# Reshaping a minibinder for a polyhydroxyalkanoic acid system protein

The target is a polyhydroxyalkanoic acid system protein from Bdellovibrionota.

Target sequence: MPAYSRRVEVPGKSSEELYQVVSSDIDRMLAKSSIGNFKIDRDPVRKEVRVSSSMFSATLLCQNGVLSLDGKLSLLAAPFRSKIDEGIDRWLQRHFQGIKKA

Starting binder: SIEKAEETIRLAKELLRLIEETPDEDGFHFFYQIIAYLILSYAALIVARAKENGEEPSEEERRKLQEGIQILRNIKRAVRNQ

Predicted structure:
Amino acid sequence: MPAYSRRVEVPGKSSEELYQVVSSDIDRMLAKSSIGNFKIDRDPVRKEVRVSSSMFSATLLCQNGVLSLDGKLSLLAAPFRSKIDEGIDRWLQRHFQGIKKA
Amino acid sequence: SIEKAEETIRLAKELLRLIEETPDEDGFHFFYQIIAYLILSYAALIVARAKENGEEPSEEERRKLQEGIQILRNIKRAVRNQ
């Protein structure tokens, strides 16, 4: 299964600030769409959110000034990687202006 | 038969078009696109296998396709109602 990995610097934001945004947006999206088939594991001490389903898994780790996203996408989703990158970039820019993309 | 897988593909493509045509007021379209692409890919593999080998979807595969259809319909409703 192809791995997806992004590390984004978010200067001036603490791990707690990042964790609150990530955790809140996931909750709001699930509530709005009524999608109930995802397992969400939260670790507020590590500032980590793990999302999994039968088709994918992803981990978001929040550190001071850094957001790390690691995921396992289905092999067939690999042709759509650039679209996923685009979407993640738009979401990050919506929440965190001045983001440096590594 | 592969009718459910083909319906899944059609619904996923329709949703992806709707997402592209709709302003992202809530900021959730990237989540919706990822989910739709994953479901589309799953269904497409089932169709390809059936066309190459004549192999019907398993009971587990049929259940996942039905789950996928429901997810796509829920997202479509959310996009329309933002």

Every structure and binding outcome here is computed rather than measured.

## 1. F28V+Q82N

Binder Phe28, in helix 2, rests against target Arg28, Met29 and Lys32, while terminal Gln82 grazes Lys32. Would F28V+Q82N hurt binding?

No, little effect is predicted, and the starting binder remains the working design. Val28 keeps only Met29, suggesting the ring is dispensable.

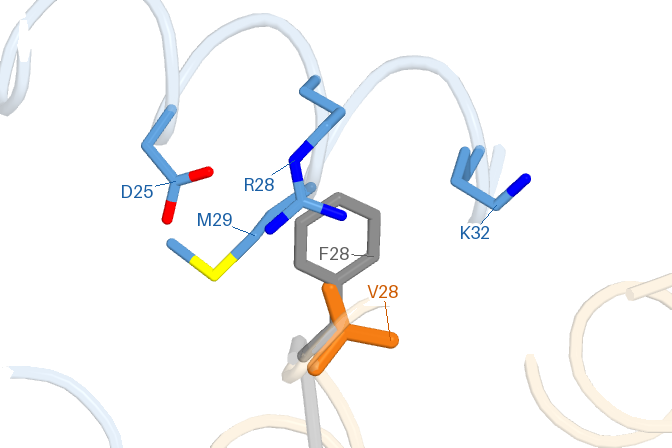
F28V, with the old side chain gray, the new one orange, and target Arg28, Met29 and Lys32 blue. Only one of the repeated predictions is pictured each time, with dashes for its possible hydrogen bonds; the text goes by what most predictions agree on, which may be fewer bonds.

## 2. F31L+Y37K

In helix 2, Phe31 touches target Met29, and Tyr37 meets target Phe80 and Lys83. Is F31L+Y37K an improvement?

No, it is a predicted step backward. No reliable binding arrangement emerges, so contacts cannot explain the decline.

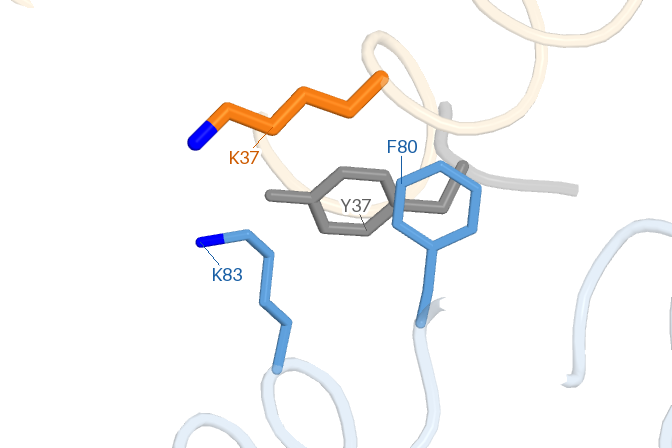
Y37K beside target Phe80 and Lys83.

## 3. F30S+I71A

Binder Phe30 lies against target Gly87, Ile88 and Trp91; Ile71, in helix 3, touches target Ile35. Does F30S+I71A improve binding?

No, predicted binding is on a par, and neither mutation is kept. Ser30 loses Ile88 and Ala71 has no lasting contact, but binder Ile34 picks up Ile88, perhaps compensating.

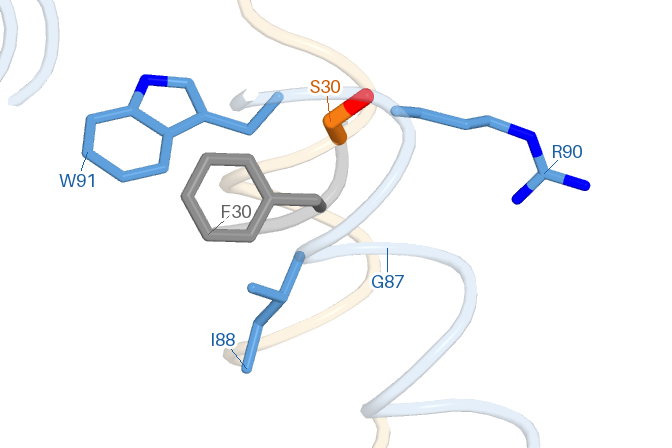
F30S beside target Gly87, Ile88 and Trp91.

## 4. F28Y+I39D

Binder Phe28 meets target Arg28, Met29 and Lys32, and Ile39 meets target Met55. How does F28Y+I39D change predicted affinity?

It holds steady, so the working design stands. Tyr28 adds a hydrogen bond to target Asp25 while Asp39 lets go of Met55; gain and loss may cancel.

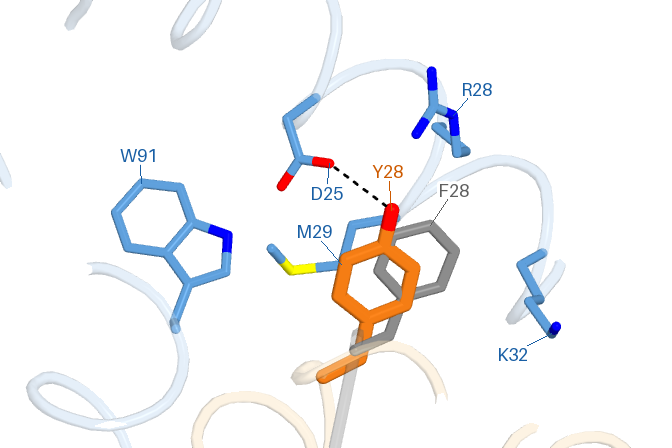
F28Y among target Asp25, Arg28, Met29 and Lys32.

## 5. F31Y+K64N

Binder Phe31 touches target Met29, and Lys64, in helix 3, touches target Ser54. Should we anticipate weaker binding from F31Y+K64N?

No, far better binding is predicted, and this becomes the working design. Tyr31 keeps Met29 and hydrogen-bonds to target Asp25 and Trp91. Asn64 hydrogen-bonds to Ser54 and contacts target Met55. Both plausibly supply well-placed polar groups, though their contributions cannot be separated.

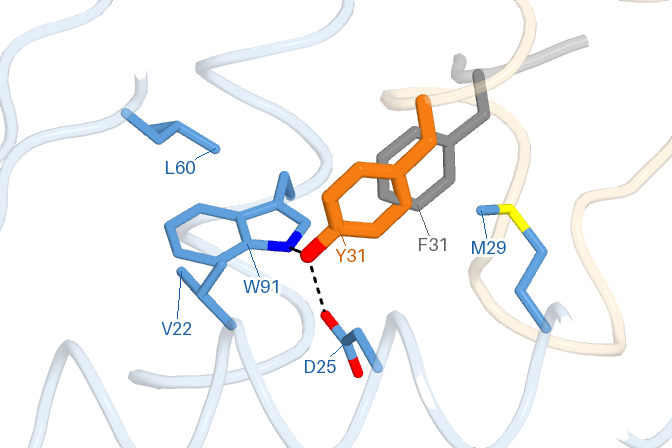
F31Y among target Asp25, Met29 and Trp91.

## 6. Y32F+L40Q

In helix 2, Tyr32 contacts target Met29 and Ile35, and Leu40 contacts target Phe80. True or false: Y32F+L40Q binds less tightly?

True, far less tightly in the prediction. The binder sits differently, with Phe32 against target Met29, Gly87 and Ile88, and Gln40 disengaged. Polar glutamine may suit Phe80 poorly, but either mutation could cause the shift.

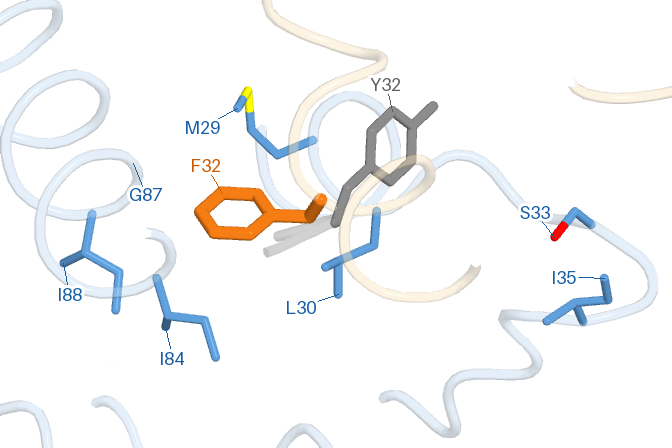
Y32F with target Met29, Ile35, Gly87 and Ile88.

## 7. I75F

Ile75, in helix 3, leans on target Ile35. Would I75F hurt binding?

No, it is actually predicted to help, and it is carried forward. Phe75 retains Ile35 and reaches target Phe38, so the larger ring probably covers this hydrophobic patch more fully.

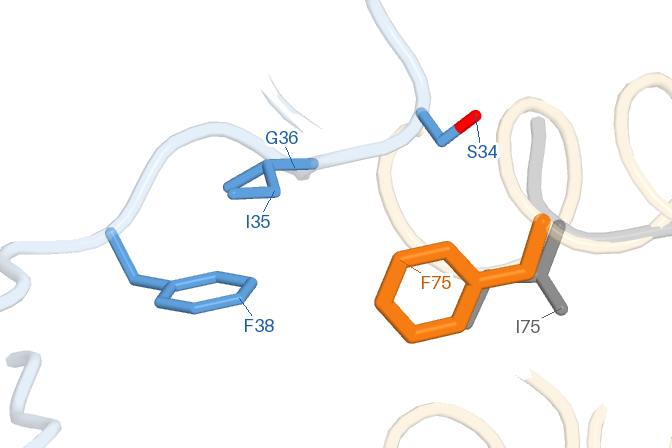
I75F beside target Ile35 and Phe38.

## 8. Q33I+L45E

In helix 2, Gln33 hydrogen-bonds to the backbone of target Lys83, and Leu45 touches target Ser74. Does Q33I+L45E beat the working design?

Yes, it is a predicted improvement, and both mutations stay. Ile33 nestles against target Lys83 and Ile84, while Glu45 hydrogen-bonds to Ser74 and touches target Met1. Added nonpolar packing, a polar partner for serine, or both could be responsible.

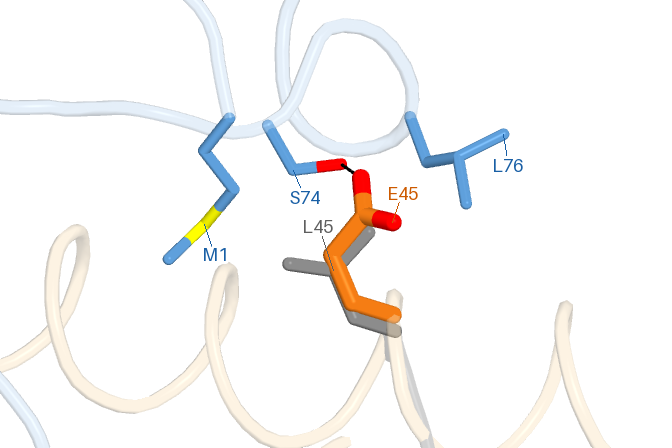
L45E near target Met1, Ser74 and Leu76.

## 9. K13Y+D24S

Lys13, in helix 1, lies against target Phe80; binder loop residue Asp24 skims target Arg90 and Arg94. Does binding improve with K13Y+D24S?

No, predicted binding declines sharply. Tyr13 keeps Phe80 and the Ser24 backbone bonds to Arg94. However, binder Ile19 and Thr22 lose backbone hydrogen bonds to Arg90, as does Asp26 to Arg94, suggesting an unsettled loop.

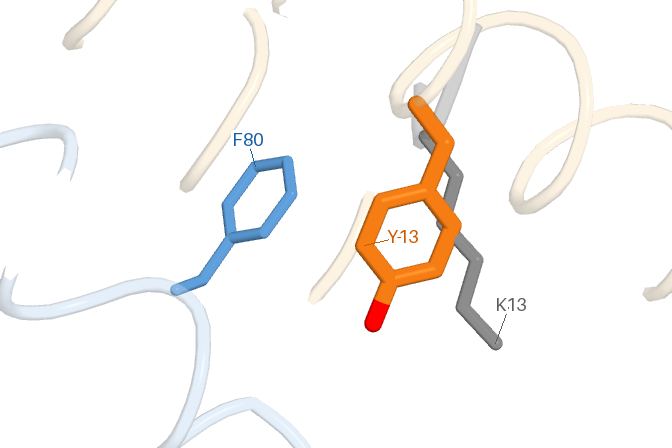
K13Y beside target Phe80.

## 10. I33K+Y37I

Binder Ile33 contacts target Lys83 and Ile84. Tyr37 touches target Leu73, Ala77, Phe80 and Ile84 and hydrogen-bonds to the nearby target backbone. What does I33K+Y37I do to predicted affinity?

It stays about level, and the candidate is set aside. Lys33 bonds to the Lys83 backbone, while Ile37 keeps Phe80 and Ile84. The tyrosine's hydrogen bonds appear nonessential.

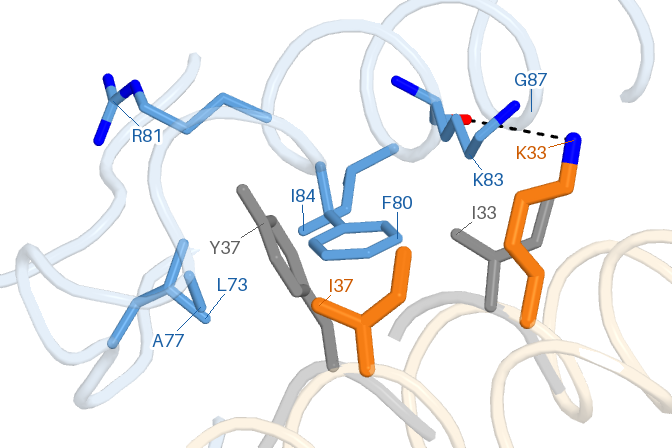
Y37I and I33K with target Phe80, Lys83 and Ile84.

## 11. F30Y+E45D

Binder Phe30 sits against target Gly87, Ile88 and Trp91, and Glu45 engages target Met1 and Ser74. Would you expect F30Y+E45D to bind less well?

Yes, much weaker binding is predicted. Tyr30 leaves Ile88 and hydrogen-bonds to target Asp25; Asp45 loses Met1 and the Ser74 hydrogen bond. The hydroxyl may draw the ring out of place, or aspartate may be too short.

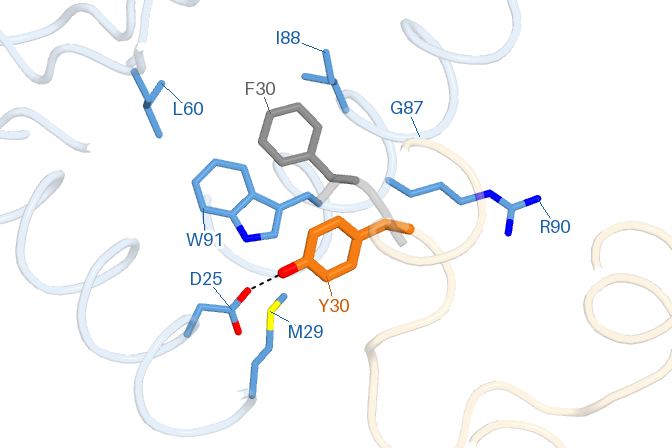
F30Y among target Asp25, Met29, Ile88 and Trp91.

## 12. I33M+I71Y

Binder Ile33 touches target Lys83 and Ile84, while Ile71 touches target Gly36 and Phe38. Is it true that I33M+I71Y binds less tightly?

It is, according to the prediction. Met33 trades Lys83 for target Gly87, and Tyr71 adds target Met55 and a hydrogen bond to target Asn37. Backbone bonds to target Arg90 vanish, but they also do in candidate 10, so the contacts offer no clear explanation.

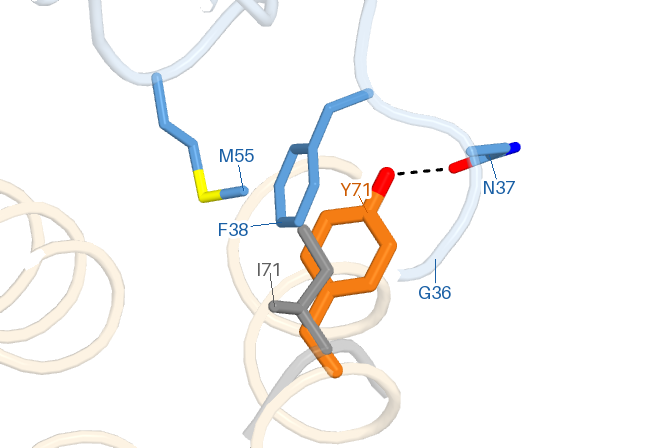
I71Y with target Gly36, Asn37, Phe38 and Met55.

## 13. K13L+S41L

Binder Lys13 contacts target Phe80. Ser41, in helix 2, fits against target Leu73 and Ser74, hydrogen-bonding to the latter's backbone. Would K13L+S41L hurt binding?

Yes, it is predicted to hurt badly. Both leucines make only glancing contact. Leucine's side chain cannot replace the serine hydrogen bond, a plausible cause, though losing Lys13 may also matter.

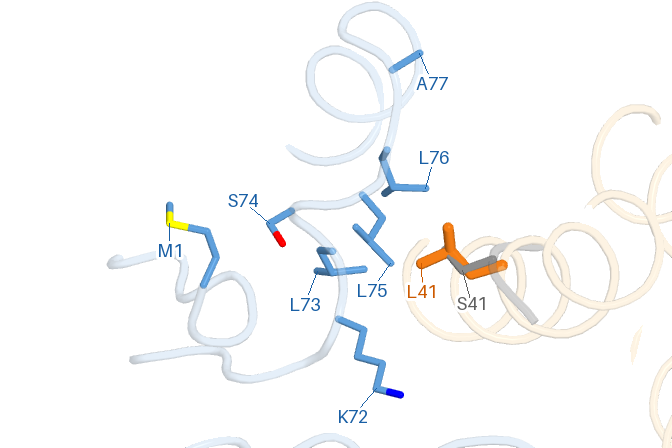
S41L near target Leu73, Ser74 and Leu76.

## 14. F28V+Y37I

Binder Phe28 now touches target Arg28 and Met29; Tyr37 still meets target Leu73, Ala77, Phe80 and Ile84. Is F28V+Y37I an improvement?

Yes, a predicted improvement, and it becomes the working design. Val28 contacts target Asp25 and Met29, and Ile37 contacts Leu73, Phe80 and Ile84. Smaller branched side chains may seat the helix better. Each mutation appeared earlier in a neutral pair, so the benefit seems to depend on context.

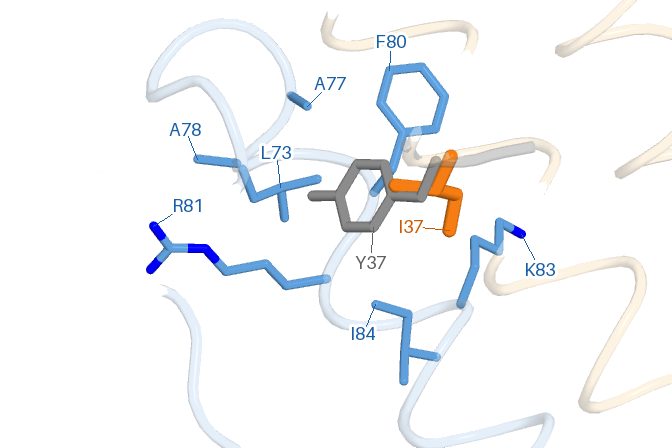
Y37I among target Leu73, Phe80 and Ile84.

## 15. F30H+E67Q

Binder Phe30 nests among target Leu60, Ile88 and Trp91, and Glu67, in helix 3, touches target Asn37. Does F30H+E67Q improve binding?

No, predicted binding declines steeply. His30 touches target Gly87 and Trp91 but loses Leu60 and Ile88, while Gln67 only brushes Asn37. Lost hydrophobic contact may matter here, although serine was tolerated at position 30 in an earlier background.

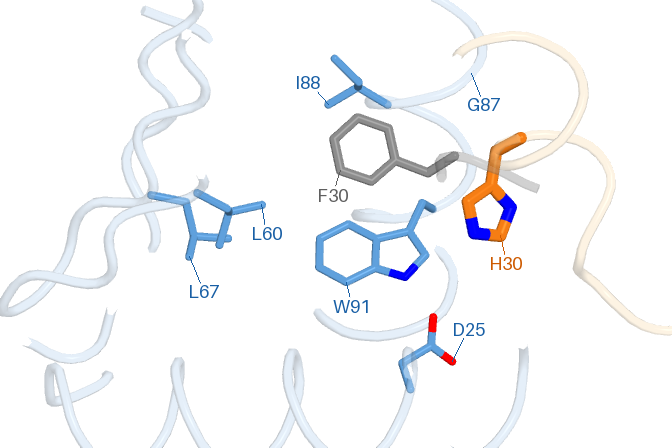
F30H among target Leu60, Gly87, Ile88 and Trp91.

## 16. I19L+G27P

The backbone of Ile19, in helix 1, hydrogen-bonds to target Arg90; binder loop residue Gly27 skirts target residues including Arg94 and His95. Where does I19L+G27P take predicted affinity?

It holds steady, and neither mutation is kept. Pro27 settles against Arg94 and His95 while Leu19 loses Arg90, possibly an even exchange.

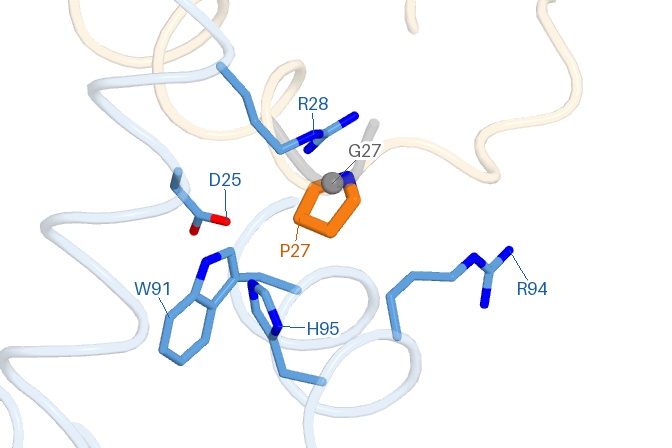
G27P near target Trp91, Arg94 and His95.

## What the predictions favor

The best design is candidate 14, carrying F28V+F31Y+Q33I+Y37I+L45E+K64N+I75F. It is predicted to bind far better than the start, with a confidently modelled interface.

Final sequence: SIEKAEETIRLAKELLRLIEETPDEDGVHFYYIIIAILILSYAAEIVARAKENGEEPSEEERRNLQEGIQILRNFKRAVRNQ

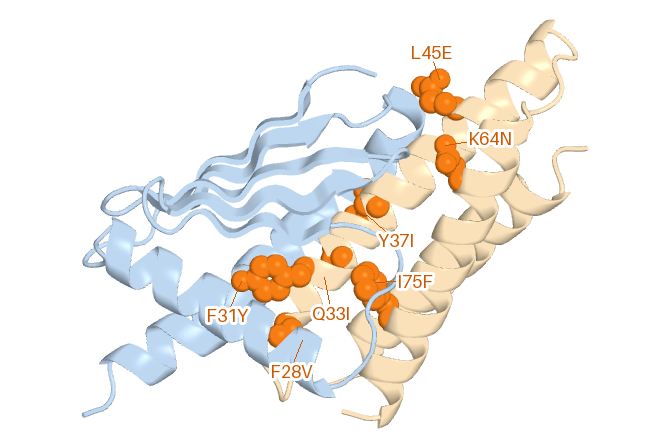
The final complex, with the target pale blue, the binder pale orange, and side chains that differ from the start as orange spheres.

The predictions favor a largely hydrophobic face on binder helix 2: Val28 against target Met29, Phe30 against target Leu60, Ile88 and Trp91, and Ile33, Ile37 and Leu40 around target Phe80 and Ile84. In helix 3, aromatic Phe75 over target Ile35 and Phe38 is the only gain isolated to a single mutation.

They also favor polar groups that reach a partner: binder Tyr31 to target Asp25 and Trp91, small Ser41 and longer Glu45 to target Ser74, and Asn64 to target Ser54.

They argue against replacing binder Lys13 or Leu40, enlarging Ser41 or Ile71, shortening Glu45, putting tyrosine or histidine at position 30, or combining Leu31 with Lys37. Each warning comes from paired mutations, so the individual blame remains uncertain.